Biochemist: The target is an ImmA/IrrE family metallo-endopeptidase from the Bacillus cereus group.

Target sequence: MCRWIDLKIQHLITKYGTADPFELACALNITIVPSYSAKIFGLFTTYKRVKMIHIYDELSEEMKRFICAHELGHAILHPEVNTPFMRENTLLSTEKIEVQANYFATKLLLSEQDFSKYQTKAQVLMTCGIPPEMQRFLK

Starting minibinder: QKEEEKEVEKQLKEFADMLNKFGDDAFEEVIKILENAVKVLGTKEAKEFLKDFKKAYKKYKKKQ

Backbone model:
């Protein structure tokens, strides 16, 4: 899909020694803030050098982790843009920047483990806590 | 500082334009999100962001 995004992910992991999106946000001076808006699962904002990732607090821990990774993708790939994650709709978005952020999140979270060539795509995604809609980014 | 303020105004306009794609509900939800950030963080920057975002919302949405 996007080799240049793969390279950015690898650089980030090498530089900060972690693939955990919450740890990476901390390393990048991005504040994680709980939110209570059921319609917006995630939101990356930047205002005068203050960067925040807002995450809907009622989500499962696995979904919070994916949302954090997705918004981190915006922070890395699209730092000038404030964009909302609109409930489940953004998982299926065809908008370029949302596709790129979903790809970033998927590849970042996949990088935490090695997988056998005999595991199915669904098994791989489930093991990493990645929404099944991201199957399209696996070969 | 003045260059930073111009950049912030540009970013807020672009944010408002993006949110317009999702309708008025998205603006109100973002206001709720920013209000909670003020409550949790209590920082001057969080309060200013909420204030500036509300101004941008008023300018771009309520007159449609």
């Amino acid at each position: 899909m996007c080799r240049w995004i793969d390279l950015k992910i690898q650089h980030l992991i090498t530089k900060y020694g972690t693939a955990d999106p919450f740890e990476l946000a901390c390393a990048l001076n991005i504040t994680i803030v709980p939110s209570y808006s059921a319609k917006i699962f995630g939101l990356f904002t930047t205002y005068k050098r203050v960067k925040m990732i807002h995450i809907y607090d009622e989500l499962s821990e696995e979904m919070k982790r994916f949302i954090c990774a997705h918004e981190l993708g915006h922070a890395i790939l699209h730092p000038e843009v404030n964009t909302p994650f609109m409930r489940e709709n953004t998982l299926l978005s065809t908008e370029k920047i949302e596709v790129q952020a979903n790809y970033f999140a998927t590849k970042l979270l996949l990088s935490e483990q090695d997988f056998s060539k005999y595991q199915t795509k669904a098994q791989v995604l489930m093991t990493c806590g990645i929404p099944p809609e991201m199957q399209r980014f696996l070969k | 500082q003045k260059e930073e303020e111009k950049e912030v105004e540009k970013q807020l306009k672009e944010f408002a334009d993006m949110l317009n794609k999702f309708g008025d509900d998205a603006f109100e939800e973002v206001i709720k999100i920013l209000e909670n950030a003020v409550k949790v963080l209590g920082t001057k920057e969080a309060k200013e962001f909420l204030k500036d975002f509300k101004k941008a919302y008023k300018k771009y949405k309520k007159k449609q």

Structural biologist: All structures and outcomes here are computed, and none has been confirmed by experiment.

Biochemist: The first trial makes p.Ala16Leu and p.Glu48Asp. What do the old residues touch?

Structural biologist: Binder Ala16, in helix 1, has no lasting contact. Glu48, in helix 3, lies against target Tyr47 and forms a salt bridge with Lys48. Predicted binding is stronger, so both swaps carry forward. Asp48 keeps Tyr47 but loses the bridge, and Leu16 stays off the target. Small shifts elsewhere leave the gain unexplained.

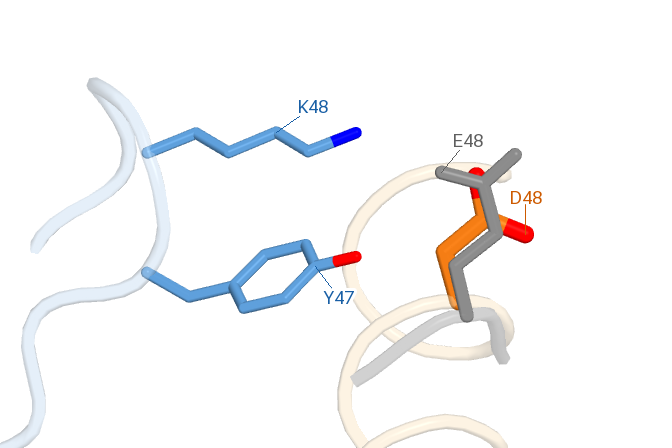
The p.Glu48Asp swap beside target Tyr47 and Lys48, with the old side chain gray, the new one orange and target residues blue. In every panel, a dashed line is a polar contact in that particular model; a bond that most other predictions lack is treated as absent in the text.

Biochemist: Building on that, what about p.Asp25Glu and p.Ala37Glu in helix 2?

Structural biologist: Binder Asp25 pairs with target Lys39, while Ala37 grazes target Val33, Met52 and His54. Predicted binding is essentially unchanged, and neither swap is kept. Glu25 preserves the salt bridge. Glu37 reaches Met52 and hydrogen-bonds to His54, perhaps offset by contacts lost elsewhere.

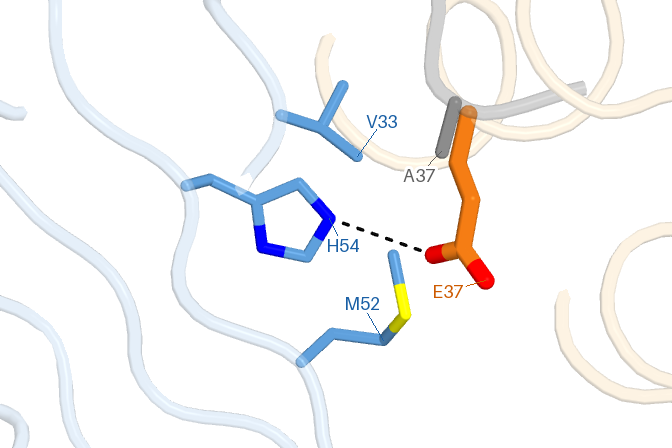
The p.Ala37Glu swap with target Val33, Met52 and His54.

Biochemist: And p.Phe15His, p.Ala26Leu and p.Glu29Trp together?

Structural biologist: Binder Phe15, in helix 1, rests on target Leu43 and Asn82. In helix 2, Ala26 brushes target Lys39 and Ile40, and Glu29 contacts both while hydrogen-bonding to Ser37. The trio is predicted to impair binding severely and is dropped. The variant cannot be placed reliably, so its contacts are unknown. A more polar ring at 15 or crowding at 26 and 29 could be responsible.

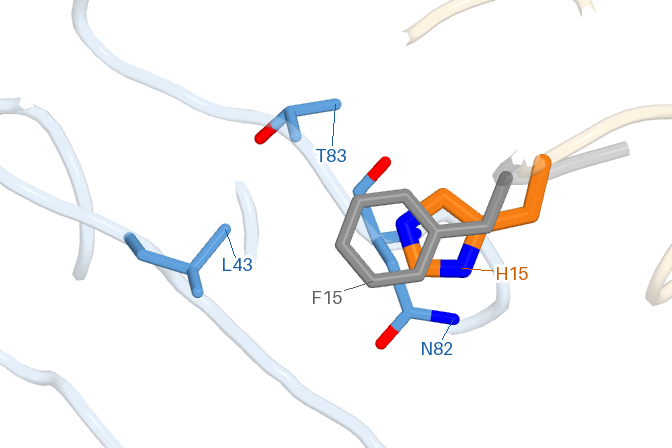
The p.Phe15His swap, laid onto the earlier design's pose, with target Leu43, Asn82 and Thr83.

Biochemist: What happens with p.Asp24Glu and p.Ala37Glu?

Structural biologist: Binder Asp24, in helix 2, makes no consistent contact, and Ala37 skims target Val33, Met52 and His54. Predicted binding stays level, so the best design so far stands. Glu24 remains off the target. Glu37 again finds Met52 and His54, and binder Gln11 bonds to the backbone of target Glu80, but other contacts slip. Added hydrogen bonds apparently need not pay.

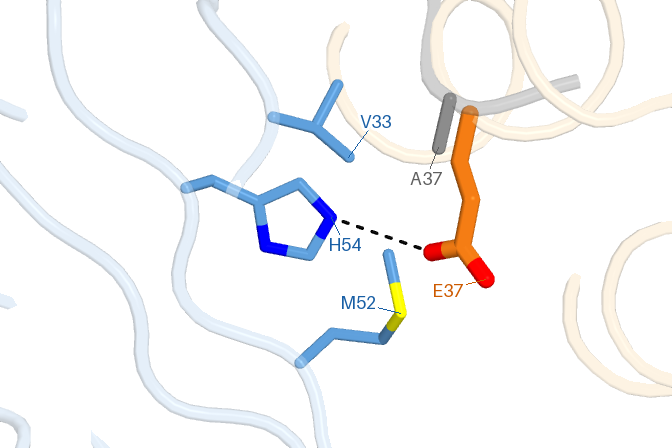
The p.Ala37Glu swap near target Val33, Met52 and His54.

Biochemist: How do p.Glu45Leu and p.Ala46Ser fare in helix 3?

Structural biologist: Binder Glu45 leans on target Val50, and Ala46 just reaches Met52. The pair is predicted to leave binding much as it is and is set aside. Leu45 spreads across target Tyr47, Lys48 and Val50, but Ser46 loses touch, and binder Leu41 gives up target Thr31 and Val33. Gains and losses may cancel.

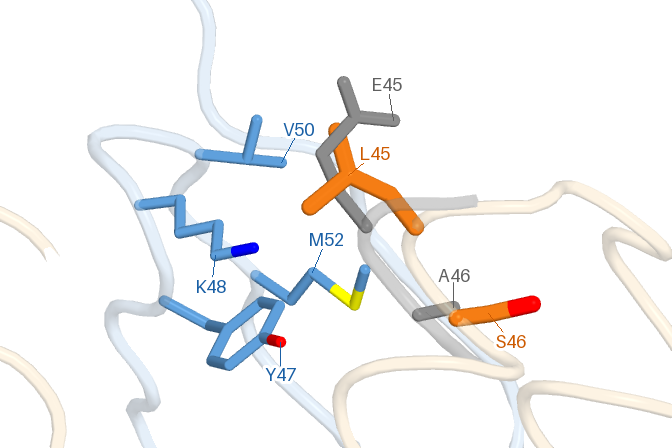
The p.Glu45Leu and p.Ala46Ser swaps with target Tyr47, Lys48, Val50 and Met52.

Biochemist: Take p.Phe22Leu with p.Val30Ser.

Structural biologist: Binder Phe22, in helix 1, covers target Pro84 and Met86, and Val30, in helix 2, meets Leu43. Predicted binding is weaker, so neither stays. Leu22 retains its partners, whereas Ser30 leaves Leu43 and only brushes Ile40. A small hydroxyl probably suits that hydrophobic patch poorly, though losing the ring at 22 may also matter.

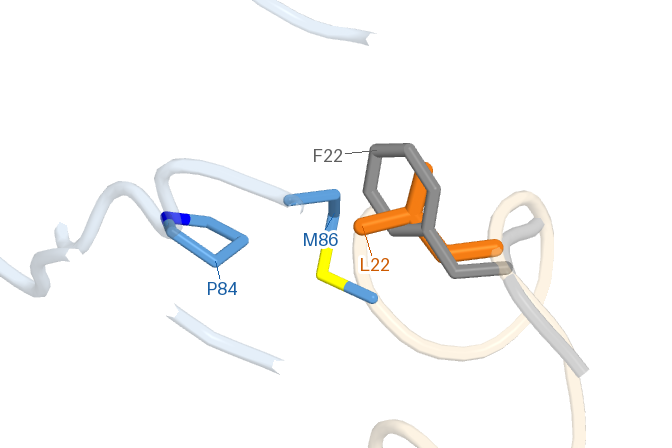
The p.Phe22Leu swap with target Pro84 and Met86.

Biochemist: What of p.Val40Trp and p.Phe49Tyr?

Structural biologist: Binder Val40, in helix 2, touches target Val33, and Phe49, in helix 3, sits against Thr45 and Tyr47. There is no real change in predicted binding, and neither is adopted. Trp40 extends to target Pro34, while Tyr49 keeps the same partners, likely because it preserves the ring's shape.

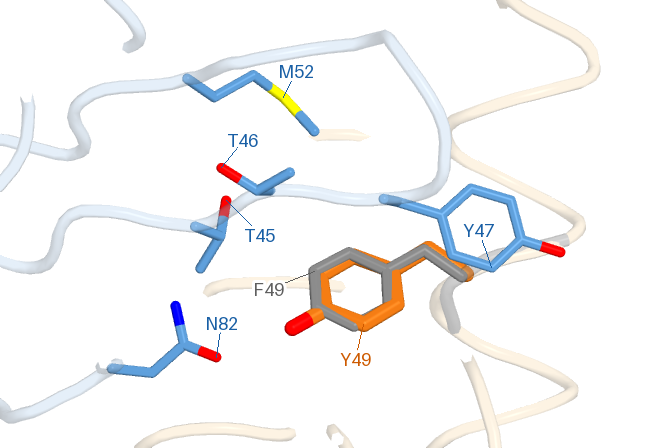
The p.Phe49Tyr swap among target Thr45, Thr46, Tyr47, Met52 and Asn82.

Biochemist: Suppose p.Glu7Leu accompanies p.Ala37Glu.

Structural biologist: Binder Glu7, in helix 1, lies near target Glu80, which shares its negative charge. Ala37 lightly touches target Val33, Met52 and His54. This pair is predicted to strengthen binding, and both swaps join the best design so far. Leu7 only grazes Glu80, Glu37 contacts Met52 and bonds to His54, and binder Gln11 bonds to the Glu80 backbone. Those bonds brought no net gain earlier, so relief of charge repulsion is a plausible reason, though Leu7 is never tested alone.

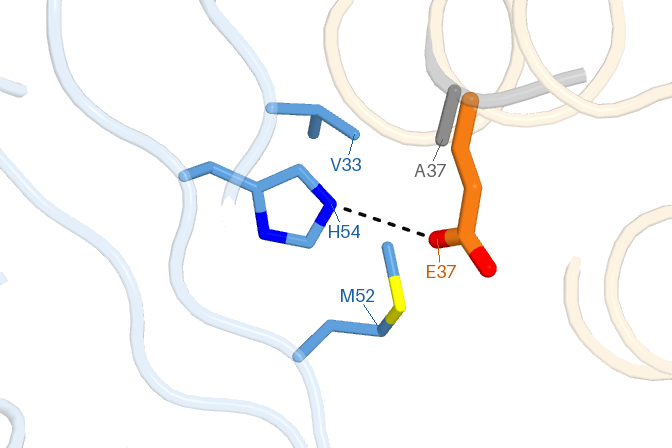
The p.Ala37Glu swap alongside target Val33, Met52 and His54.

Biochemist: From there, what do p.Glu29Met and p.Leu41Ala do?

Structural biologist: Binder Glu29 hydrogen-bonds to target Ser37 and lies along Lys39 and Ile40, while Leu41, also in helix 2, contacts target Met52. Binding is predicted to weaken, and both are discarded. Met29 keeps those neighbours, now bonding to Ser37 through its backbone, but Ala41 falls short of the target. Binder Asp25 loses its bridge to Lys39, and Glu37 its bond to His54. The cost may come from both polar and hydrophobic losses.

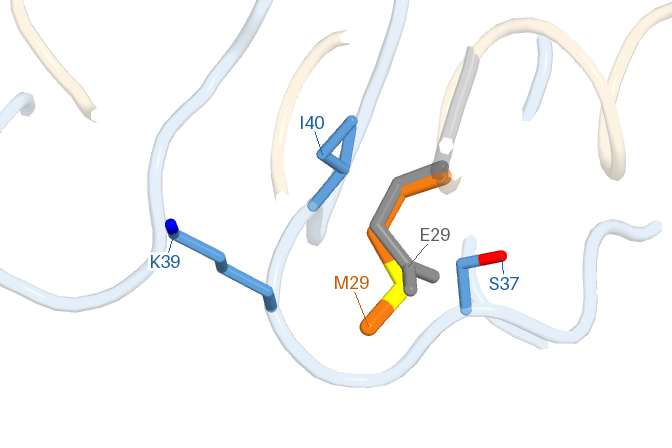
The p.Glu29Met swap with target Ser37, Lys39 and Ile40.

Biochemist: How about p.Asp48Val and p.Phe49Trp?

Structural biologist: Both binder residues rest against target Tyr47, and Phe49 also meets Thr45. Predicted binding is far weaker, so these are left behind. Val48 makes only glancing contact with target Tyr47 and Lys48, and Trp49 keeps the old partners. Binder Asp52 gains a salt bridge to Lys48 as Glu4 loses hold of it. Valine's low helix propensity or tryptophan's bulk might hurt, but the contacts hardly explain so large a drop.

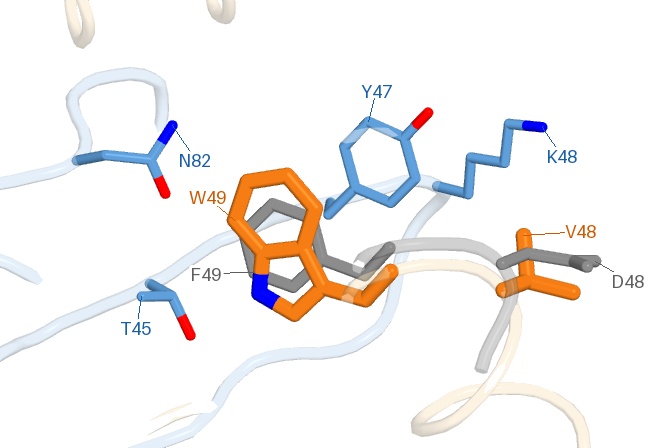
The p.Phe49Trp and p.Asp48Val swaps with target Thr45, Tyr47, Lys48 and Asn82.

Biochemist: And p.Glu4Ala with p.Phe15Ala, in helix 1?

Structural biologist: Binder Glu4 lies against target Lys48, and Phe15 against Leu43 and Asn82. These swaps are predicted to weaken binding greatly and are not retained. Ala4 loses contact, and Ala15 scarcely reaches Asn82. Binder Val8, Gln11 and Met18 also shed contacts, suggesting that helix 1 loosens without one or both larger side chains.

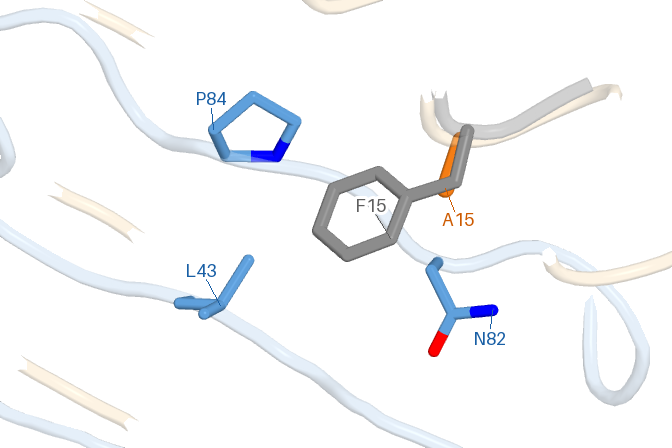
The p.Phe15Ala swap with target Leu43, Asn82 and Pro84.

Biochemist: What comes of p.Glu29Ala and p.Ile33Gln?

Structural biologist: Binder Glu29 bonds to target Ser37 and flanks Lys39 and Ile40. Ile33, in mid helix 2, nestles among target Ser35, Ser37, Ile40, Leu43 and His54. Predicted binding falls sharply, and both are dropped. Ala29 retains only Ile40. Gln33 hydrogen-bonds to His54 and the Pro34 backbone but leaves Ser37, Ile40 and Leu43, and binder Glu37 loses its His54 bond. The new polar bonds probably cannot repay the lost packing.

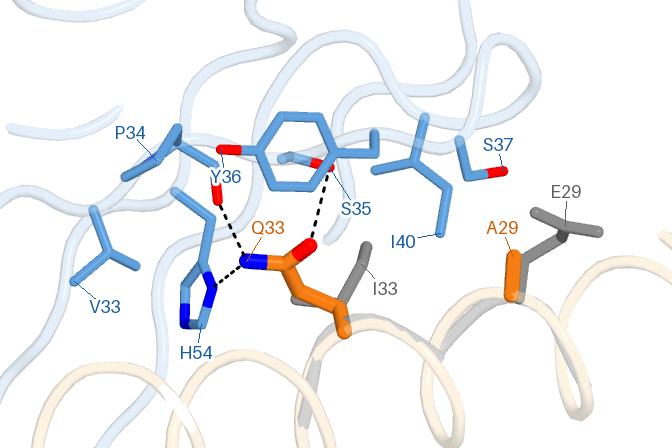
The p.Ile33Gln and p.Glu29Ala swaps with target Val33, Pro34, Ser35, Tyr36, Ser37, Ile40 and His54.

Biochemist: Consider p.Leu7Phe and p.Glu37Thr.

Structural biologist: Binder Leu7 brushes target Glu80, while Glu37 touches Met52 and bonds to His54. The pair is predicted to impair binding, so the best design so far is unchanged. Phe7 presses against Glu80, and Thr37 contacts Met52 and His54, keeping a hydrogen bond. No lost contact explains this, though a ring may sit poorly by a carboxylate, and threonine is less suited to helices.

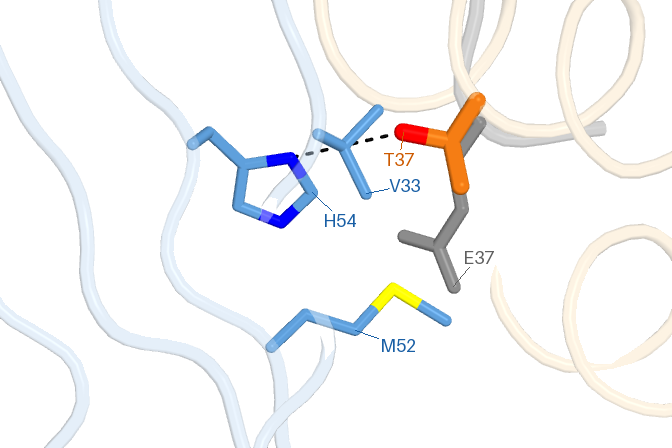
The p.Glu37Thr swap with target Val33, Met52 and His54.

Biochemist: What about p.Val8Trp with p.Phe49Asn?

Structural biologist: Binder Val8, in helix 1, contacts target Tyr47 and Lys48, and Phe49 contacts Thr45 and Tyr47. Predicted binding is much weaker, and neither goes forward. Both new residues keep only Tyr47, while binder Glu4 loses Lys48 and Gln11 its bond to Glu80. Tryptophan may displace helix 1, and asparagine probably cannot cover the strand as a ring does.

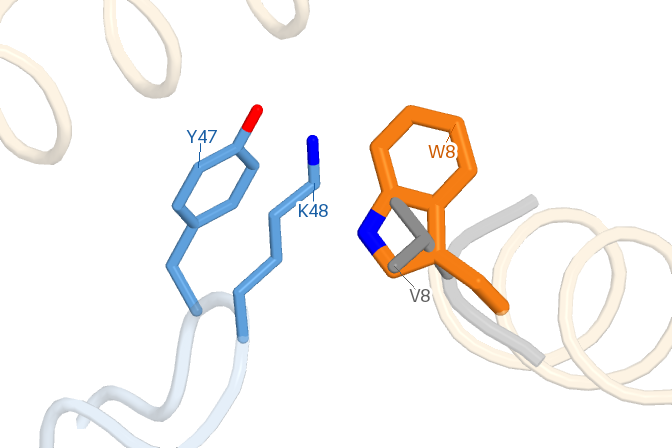
The p.Val8Trp swap with target Tyr47 and Lys48.

Biochemist: And the combination of p.Phe15Trp, p.Ile33Val and p.Asp48Val?

Structural biologist: Binder Phe15 meets target Leu43 and Asn82, Ile33 sits among Ser35, Ser37, Ile40, Leu43 and His54, and Asp48 touches Tyr47. Together the swaps are predicted to impair binding heavily, so none is kept. Trp15 adds target Thr45 and a bond to the Asn82 backbone, but Val33 holds only His54, and Val48 merely skims Tyr47 and Lys48. Underfilling the site at 33 is plausible, although Val48 has now featured in two large losses.

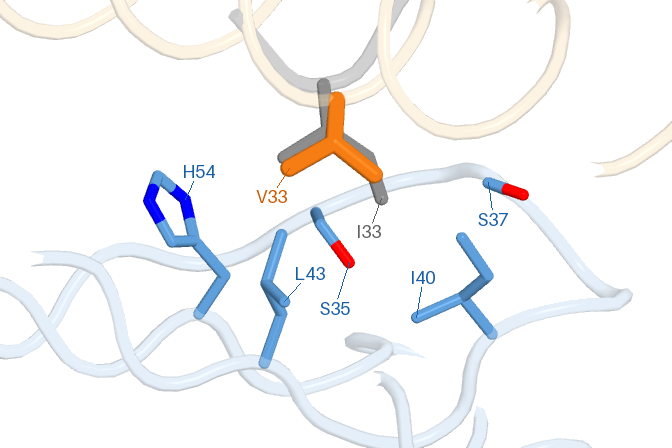
The p.Ile33Val swap with target Ser35, Ser37, Ile40, Leu43 and His54.

Biochemist: What do p.Gln1Asn, p.Asp24Glu and p.Phe27Ile give?

Structural biologist: Binder Gln1, at the N-terminus, and Asp24 and Phe27, in helix 2, make no persistent contact with the target. The set is predicted to improve binding, and all three are kept. The new residues also stay clear of the target, so contacts offer no explanation. An effect on the binder's own fold is possible.

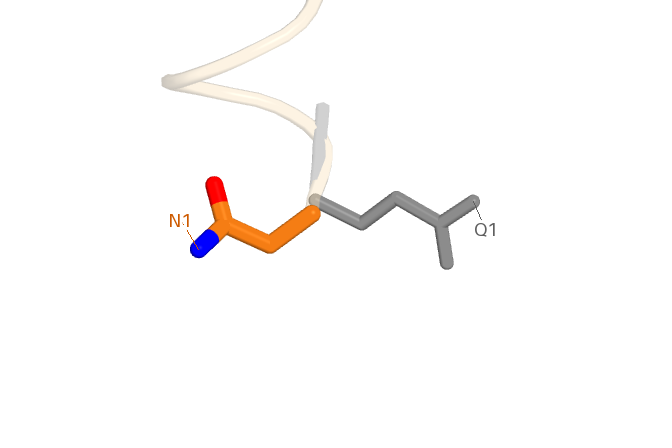
The p.Gln1Asn swap, with no target residue close enough to draw.

Biochemist: Which design is best overall?

Structural biologist: That last one, which combines p.Gln1Asn, p.Glu7Leu, p.Ala16Leu, p.Asp24Glu, p.Phe27Ile, p.Ala37Glu and p.Glu48Asp. Its predicted binding is far stronger than the starting design's, and its interface is modelled with confidence.

Final sequence: NKEEEKLVEKQLKEFLDMLNKFGEDAIEEVIKILENEVKVLGTKEAKDFLKDFKKAYKKYKKKQ

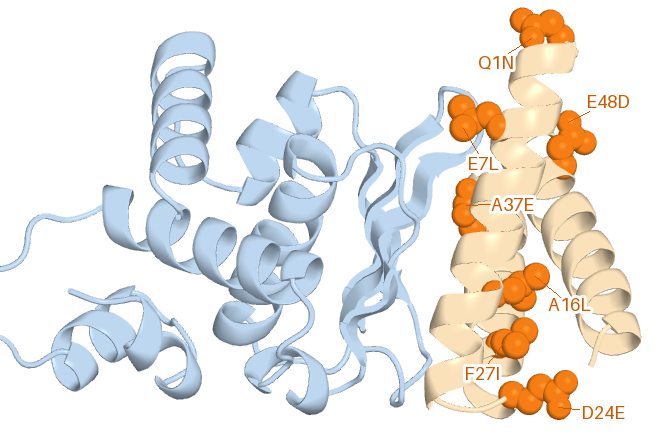
The final complex, with the target pale blue, the binder pale orange and side chains that differ from the start as orange spheres.

Biochemist: So what does this target want from a binder?

Structural biologist: Swaps always came in groups, so each preference is an inference. The predictions favor a hydrophobic core of binder Phe15 and Ile33 around target Leu43, with Phe22 on Met86, Leu41 on Met52 and a nonpolar residue at 30. Target Tyr47 is best flanked by compact Val8, Asp48 and a phenylalanine-sized ring at 49, where tyrosine seems tolerated.

Around that core, they favor binder acids: Asp25 by target Lys39, Glu29 by Ser37 and Glu37 by His54. Near target Glu80, leucine at binder position 7 is preferred to another acid. They disfavor small or polar replacements at 15 and 33, asparagine or tryptophan at 49, tryptophan at 8 and valine at 48. Above all, they argue against trading close hydrophobic packing for extra hydrogen bonds.